# Editing a nanobody against a DUF2190 domain-containing protein

The starting design is a 123-residue nanobody that sits on the loops and neighbouring strands of a DUF2190 domain-containing protein from Pseudomonadota. Every structure and binding effect described here is a computational prediction, with nothing measured.

Target sequence: MANPGFIKTYDAGAAITPYTIVKFTGTDFQVIPAAAVGDSLAGVTTEIASNSGERVDVVHSGCAYVQAGGTIAAGDPITTNASGQAVKAAPASGANNNCIGRARQSAVSGDVFEVLLDFFTLQG

Starting nanobody: QVQLQESGGGLVQAGGSLRLSCAASGRTSSNFWMGWFRQAPGKEREFVTAIHMKYGLRNYADSVKGRFTISRDNAKNTAYLQMNSLKPEDTAVYYCAGRERLGPFTADEVDYWGQGTQVTVSS

This is the structural model for those sequences.
Amino acid sequence: MANPGFIKTYDAGAAITPYTIVKFTGTDFQVIPAAAVGDSLAGVTTEIASNSGERVDVVHSGCAYVQAGGTIAAGDPITTNASGQAVKAAPASGANNNCIGRARQSAVSGDVFEVLLDFFTLQG
Amino acid sequence: QVQLQESGGGLVQAGGSLRLSCAASGRTSSNFWMGWFRQAPGKEREFVTAIHMKYGLRNYADSVKGRFTISRDNAKNTAYLQMNSLKPEDTAVYYCAGRERLGPFTADEVDYWGQGTQVTVSS
């Protein structure tokens, strides 16, 4: 079981599946699934799916479970794909990927795996 | 009322494989988690694996990752557990578990239990 640091509650601006990487929308206290490596990443949701307009808990620090959208190796820097699923950050030369942290374990697409949250930007 | 029908199990030599299945009846929505816990003699039930029946998300205990694979058939509300590379320490009663409320898949949070299936791995 992951050991989260702190969790805060937000308004869901869209439907959010369990263990999804979310971004700030620009509306106070609102998040939606992240969709691009340049998004303002807020953290990862919990095992609870949320409908649009519901409240959603977001893990901001510590260790969090996240759904994999591809093949992950332990230690990989983690960013989002178009669906808020975790993928290995592999920025093109000169490009930036915003990352939520590093994988603590390996995973394949559809697995839930642990990330040590530690937000940073990775430049290719 | 939701009921879990388990099958599989038995005796196998170390290194062997077994496949468990668990069918949920009395439930029409797939928006829930199914999985397995196991209990060895003198020990507490421990989490083995779970799958979200709607989204297909999978979680594994560290001790079984890479050796066990969970899958599901949404149309039948059935989860399957393929256990490969079995070790004597995998010997336990395996309990199918269902969780309707979303939350960590701990024994205290399980909503439905199956009857249990003995798995014995001999050396």

Numbering runs sequentially along each chain, without an antibody scheme.

In CDR2, the binder's Tyr55 rests on the target's Thr17 and Pro18, and Leu57 on Pro18 and Gln67. Arg58 pairs its backbone with the target's Gly110 and Val112, hydrogen-bonds to the Ser109 backbone and forms a salt bridge with Asp111.

Elsewhere, Trp33 in CDR1 lies against the target's Tyr19, Leu102 and Gly103 in CDR3 meet Glu47, and framework Lys65 hydrogen-bonds to the Ser106 backbone. Throughout, edited residues are the binder's and their contact partners are the target's.

## Leu57Ala + Arg58Ser + Pro104Leu

Leu57 covers Pro18 and Gln67, Arg58 holds the stretch from Ser109 to Val112, and Pro104 has no lasting contact. Bearing these edits, the binder is predicted to bind less strongly, so the starting design stays.

No reliable pose emerges. Alanine offers less nonpolar surface and serine cannot make a salt bridge, so a weakened CDR2 is plausible, though losing the proline could also alter CDR3.

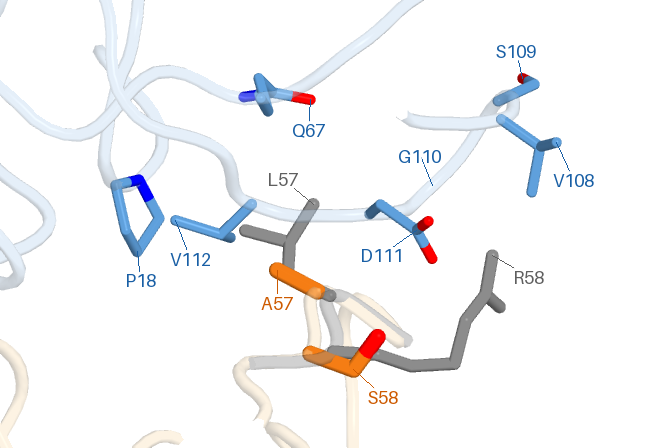
Arg58Ser and Leu57Ala overlaid on the earlier pose near Pro18, Gln67 and Asp111, with old side chains gray, new ones orange and target residues blue. Throughout, dashed lines are the polar contacts of just the one model drawn; the description keeps to bonds found in a majority of the models.

## Tyr55Lys + Thr106Val

Tyr55 lies across Thr17 and Pro18, while Thr106 makes no consistent contact. Against the best design so far, this pair likely loses heavily on binding and is dropped.

The model cannot place the variant confidently. Aromatic rings stack well on proline, and a flexible, charged lysine is probably a poor substitute.

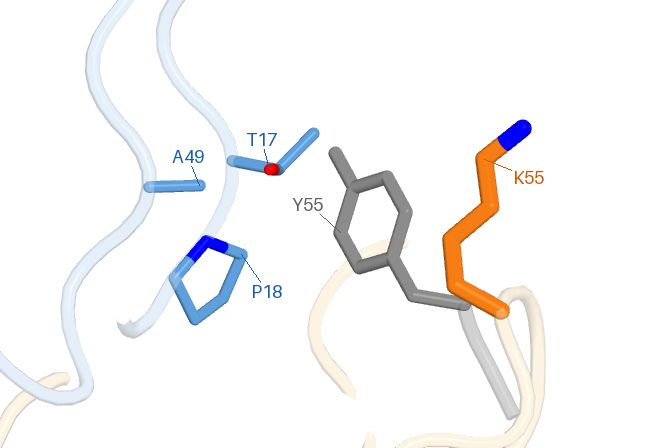
Tyr55Lys overlaid on the earlier pose beside Thr17, Pro18 and Ala49.

## Trp33Tyr + Gly103Asn

Trp33 leans on Tyr19, and the Gly103 backbone hydrogen-bonds to Glu47. These edits seem to help predicted binding, and both carry forward.

Tyr33 now hydrogen-bonds to the Glu47 backbone, while Asn103 only grazes that residue. The binder's Asn59 also settles against Val112. The tyrosine's new bond may outweigh the one lost at 103, but neither edit is tested alone.

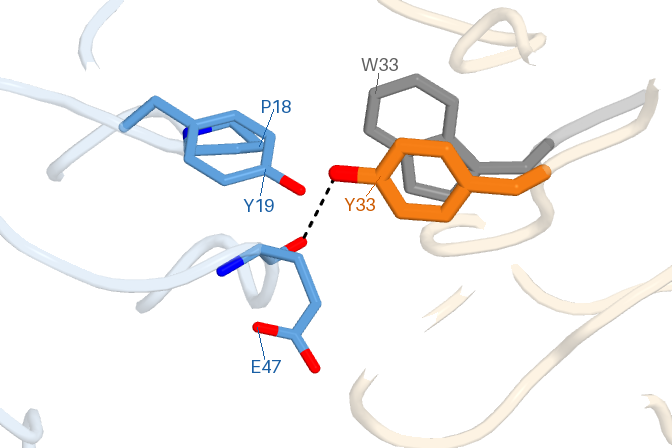
Trp33Tyr with the target's Pro18, Tyr19 and Glu47.

## Leu57Val + Phe105Pro

Leu57 now touches Gly110 as well as Pro18 and Gln67, and Phe105 rests on the target's Tyr65. Given these edits, the model expects greatly diminished binding, and neither is kept.

The pose is uncertain. Valine has less reach than leucine, while proline removes an aromatic ring and constrains the CDR3 backbone. Either could be responsible.

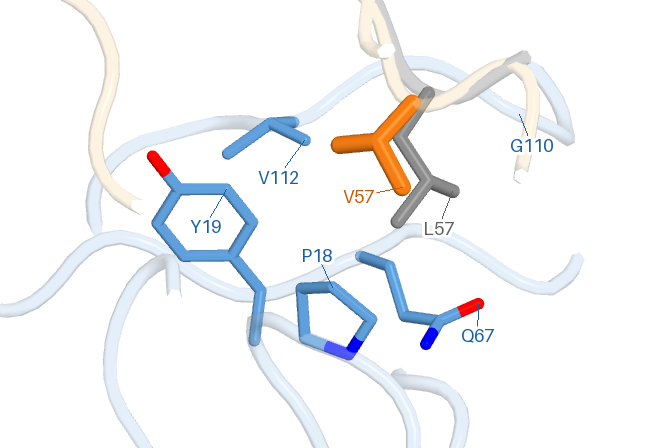
Leu57Val overlaid on the earlier pose among Pro18, Gln67 and Gly110.

## Tyr33Glu + Gly56Ser + Arg101His

Tyr33 bonds to the Glu47 backbone, Gly56 brushes Gly110, and Arg101 brushes Glu47. With these three edits, the binder is predicted to bind far less strongly, so they are discarded.

There is no dependable pose to inspect. Placing a carboxylate near Glu47 while removing a nearby positive charge would probably be unfavourable.

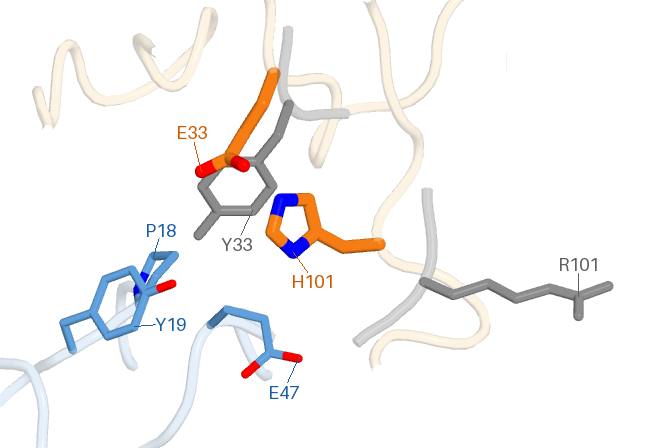
Tyr33Glu and Arg101His with Pro18, Tyr19 and Glu47.

## Asn59Ser + Leu102Tyr + Asn103Gly

Asn59 sits against Val112, Leu102 sits against Glu47, and Asn103 hardly reaches Glu47. This variant likely wins on binding and becomes the best design so far.

Tyr102 packs against Ile48, and the restored Gly103 regains its backbone hydrogen bond to Glu47. Ser59 keeps only a faint contact with Val112. A ring on an exposed isoleucine and a recovered bond both make chemical sense, although their contributions cannot be separated.

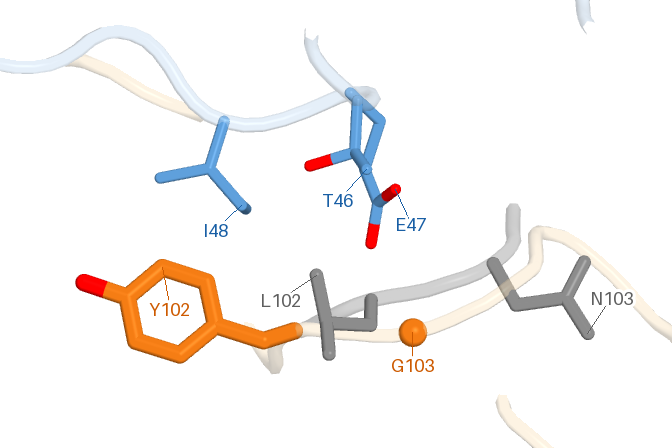
Leu102Tyr and Asn103Gly beside Thr46, Glu47 and Ile48.

## Leu57Phe + Tyr102Phe + Gly103Leu

Leu57 contacts Pro18, Gln67 and Gly110, Tyr102 covers Ile48, and Gly103 bonds to Glu47. The combination seems to hurt predicted binding badly and is set aside.

No convincing pose results. Phe102 keeps the ring, so added bulk at 57 or 103 is the more natural suspect.

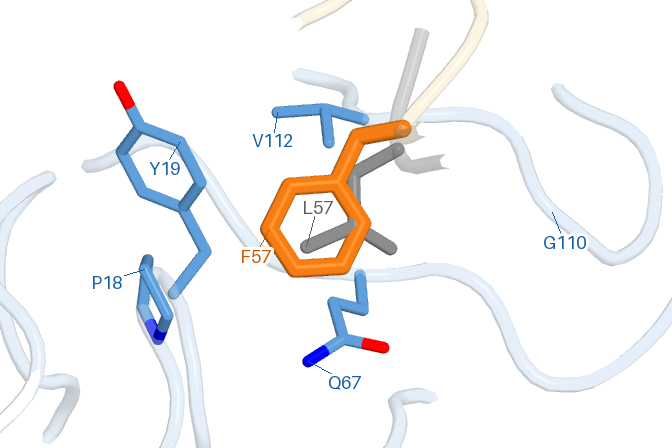
Leu57Phe with Pro18, Gln67 and Gly110.

## Ser59Asn + Gly103Tyr

Ser59 just reaches Val112, and Gly103 supplies the backbone bond to Glu47. Given this pair, the model expects much weaker binding, and the best design so far stands.

The variant has no settled placement. Earlier designs accommodate Asn59, which points toward Tyr103. A large ring may keep the loop from approaching Glu47.

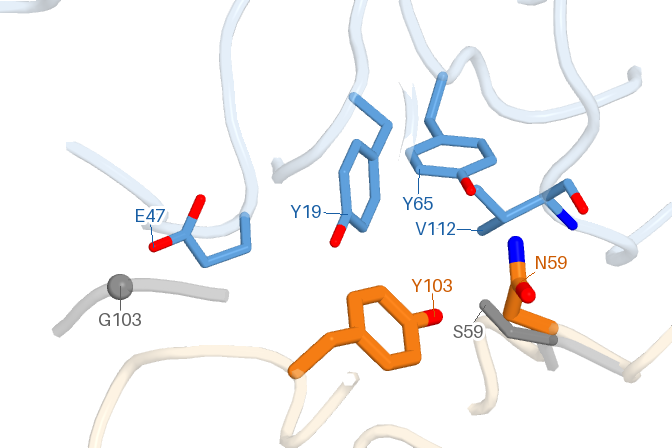
Gly103Tyr and Ser59Asn overlaid on the earlier pose, with Tyr19, Glu47, Tyr65 and Val112.

## Asn31Tyr + Leu57Thr

In the current design, Asn31 lies against Ile48, and Leu57 spans Pro18, Gln67 and Gly110. Bearing these edits, the binder is predicted to bind much less strongly, and both are dropped.

The model finds no trustworthy pose. Threonine is shorter and more polar than leucine, and tyrosine may be too large for position 31.

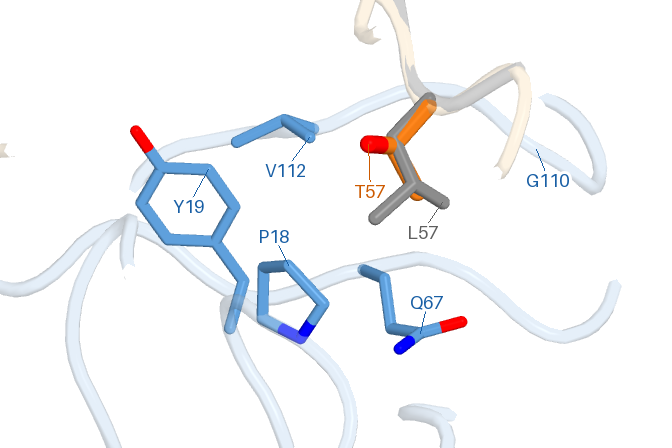
Leu57Thr overlaid on the earlier pose near Pro18, Gln67 and Gly110.

## Asn31Arg + Gly103Arg

Asn31 touches Ile48, and Gly103 hydrogen-bonds to Glu47. Against the best design so far, the double arginine likely loses by a wide margin and is not retained.

Arg31 finds no steady partner, and Arg103 only skims Glu47. The unedited Tyr33 also loses both its hydrogen bond and its packing with Glu47. Positive charge near this glutamate is apparently not enough, perhaps because the long side chains disturb the local fit.

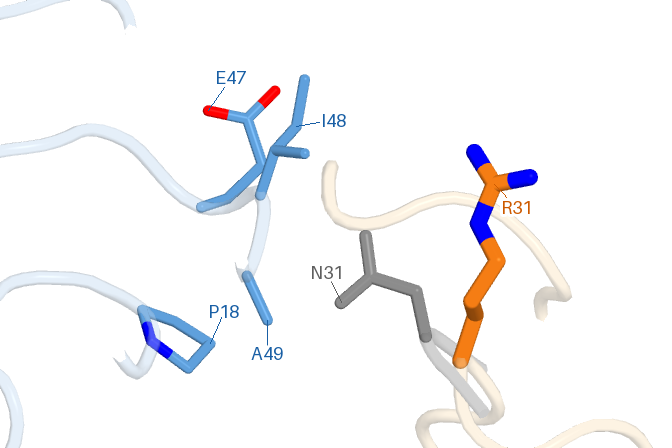
Asn31Arg with Pro18, Glu47, Ile48 and Ala49.

## Tyr55Arg + Tyr102Arg

Tyr55 now covers Ala49 along with Thr17 and Pro18, and Tyr102 rests on Ile48. These edits seem very damaging to predicted binding, so both tyrosines stay.

The binder's position is unresolved. Both rings lie on largely nonpolar surfaces, where arginine would probably find little to satisfy its charge.

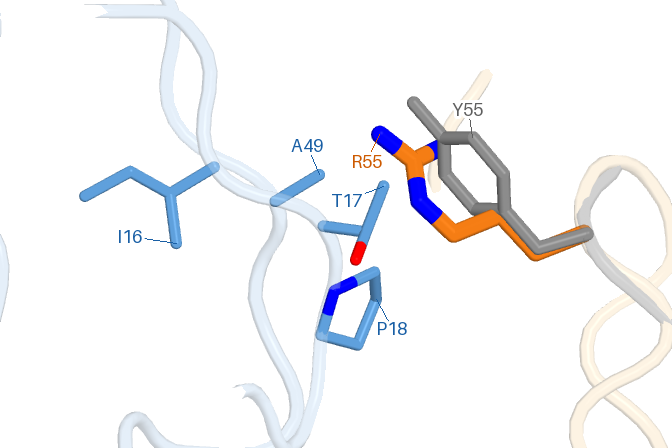
Tyr55Arg overlaid on the earlier pose beside Thr17, Pro18 and Ala49.

## Asn31Val + Leu57Ile

Asn31 meets Ile48, while Leu57 meets Pro18, Gln67 and Gly110. Given these edits, the model expects sharply diminished binding, and neither carries forward.

No firm pose is found. Isoleucine matches leucine in size but branches closer to the backbone, so shape may matter at 57. Val31, which is also branched there and lacks asparagine's amide, could equally be the cause.

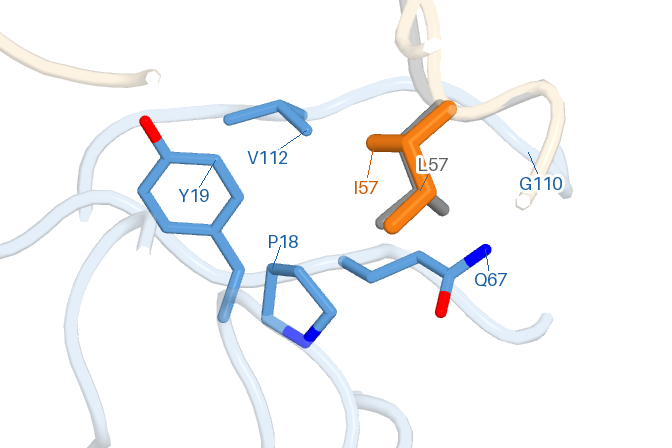
Leu57Ile among Pro18, Gln67 and Gly110.

## Tyr55Phe + Tyr102Glu

Tyr55 lies over Thr17, Pro18 and Ala49, and Tyr102 over Ile48. With this pair, the binder is predicted to bind far less strongly, leaving the best design so far unchanged.

The pose is again unreliable. Phe55 loses only a hydroxyl, whereas Glu102 replaces a ring with negative charge near Glu47. The latter looks more disruptive, but this does not show that Phe55 is harmless.

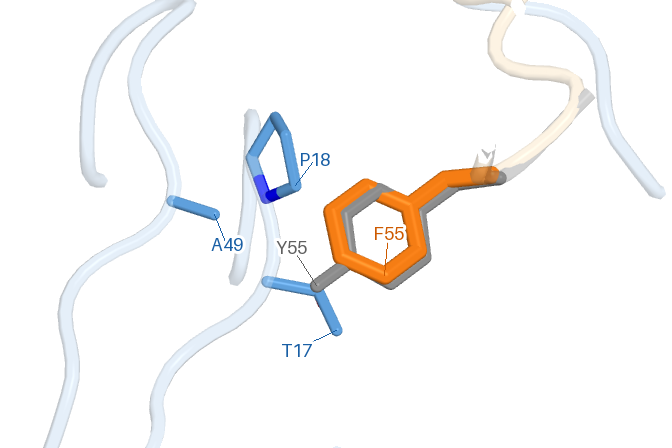
Tyr55Phe overlaid on the earlier pose with Thr17, Pro18 and Ala49.

## Asn31Arg + Gly103Val

Asn31 packs against Ile48, and Gly103 holds Glu47 through its backbone. Compared with the best design so far, this variant likely loses heavily on binding and is discarded.

Arg31 grazes Ile48, and Val103 grazes Tyr19 without the bond to Glu47. Leu57 picks up Val112, but Tyr33 stops packing on Glu47. Both Asn31Arg variants loosen this region, yet both also replace Gly103, so the cause stays ambiguous.

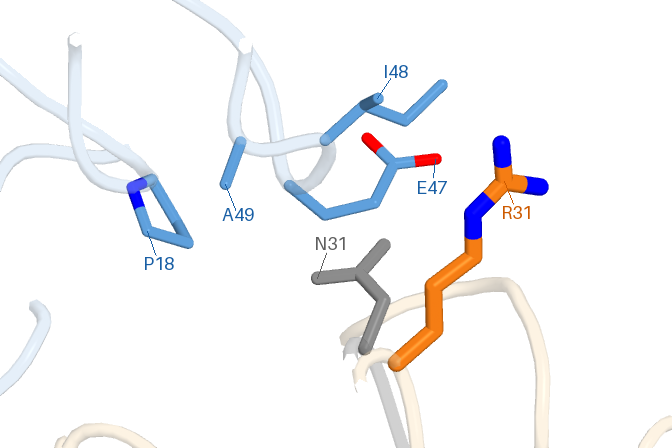
Asn31Arg shown against Pro18, Glu47, Ile48 and Ala49.

## Tyr33Asn + His52Asn + Arg99His

Tyr33 both packs against and hydrogen-bonds to Glu47, His52 lightly touches Pro18 and Glu47, and Arg99 has no regular partner. The set seems to hurt predicted binding severely and is not kept.

Neither Asn33 nor His99 makes a lasting contact, and Asn52 only brushes Pro18, although Leu57 gains Val112. Asparagine is probably too short to reach where tyrosine does.

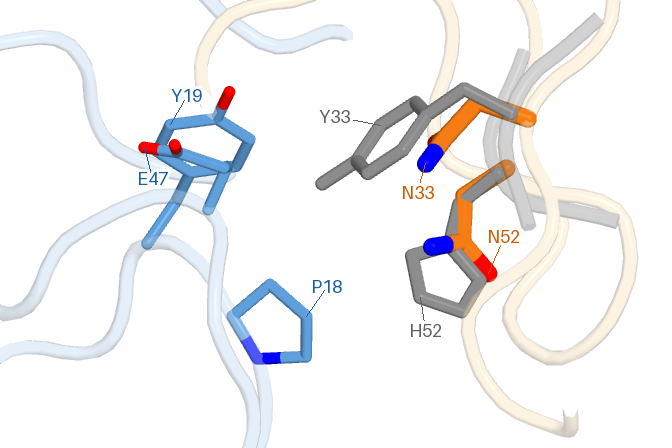
Tyr33Asn and His52Asn with Pro18, Tyr19 and Glu47.

## Arg99Lys + Glu109Ser

Neither of these CDR3 residues makes steady contact with the target. Given the two edits, the model expects improved binding, and both are kept.

Lys99 forms a salt bridge with Glu47, while the binder's Ser109 has no consistent partner. Lysine may fit a geometry that arginine and histidine miss. Removing the binder's Glu109 could also ease charge repulsion or free the lysine, so the credit is unresolved.

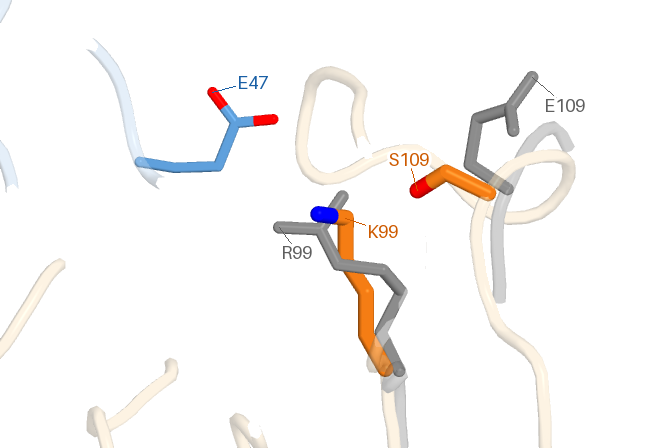
Arg99Lys and Glu109Ser with the target's Glu47.

## The resulting design

This last variant is the overall best, carrying Trp33Tyr + Asn59Ser + Arg99Lys + Leu102Tyr + Glu109Ser. It is predicted to bind far better than the start, with moderate confidence in the modelled interface.

Final nanobody: QVQLQESGGGLVQAGGSLRLSCAASGRTSSNFYMGWFRQAPGKEREFVTAIHMKYGLRSYADSVKGRFTISRDNAKNTAYLQMNSLKPEDTAVYYCAGKERYGPFTADSVDYWGQGTQVTVSS

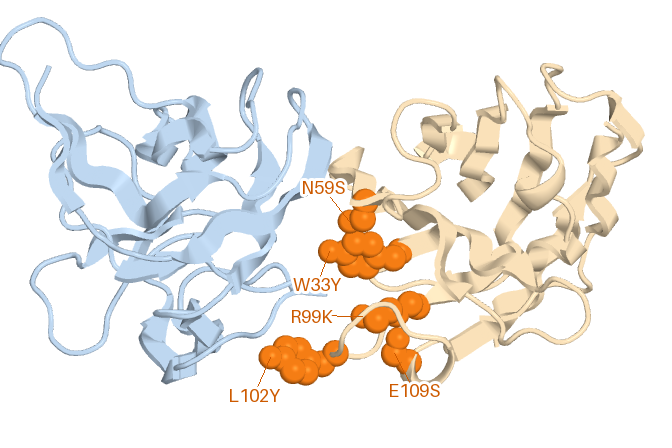
The whole final complex, with the target pale blue, the binder pale orange and side chains that differ from the start as orange spheres.

## What this target wants from a binder

The predictions favor surrounding the target's Glu47 with complementary partners: Tyr33 bonding to its backbone, Lys99 pairing with its charge, and Gly103 offering a backbone hydrogen bond. Next door, Ile48 suits an aromatic Tyr102 and a compact, polar Asn31, which in the final model also bonds to the Ala49 backbone.

In CDR2, they favor Tyr55 over Thr17, Pro18 and Ala49, and leucine at 57 against Pro18, Gln67 and Gly110. Arg58 provides backbone pairing and the Asp111 salt bridge, with framework Lys65 holding the Ser106 backbone nearby.

The predictions discourage charge at 55 or 102, short or acidic residues at 33, and replacing Asn31 or Leu57. Bulky or branched side chains at 103 also fare poorly, although asparagine appears there in one improved design. Every variant combines edits, so these preferences are inferred from patterns and none is established for a single position.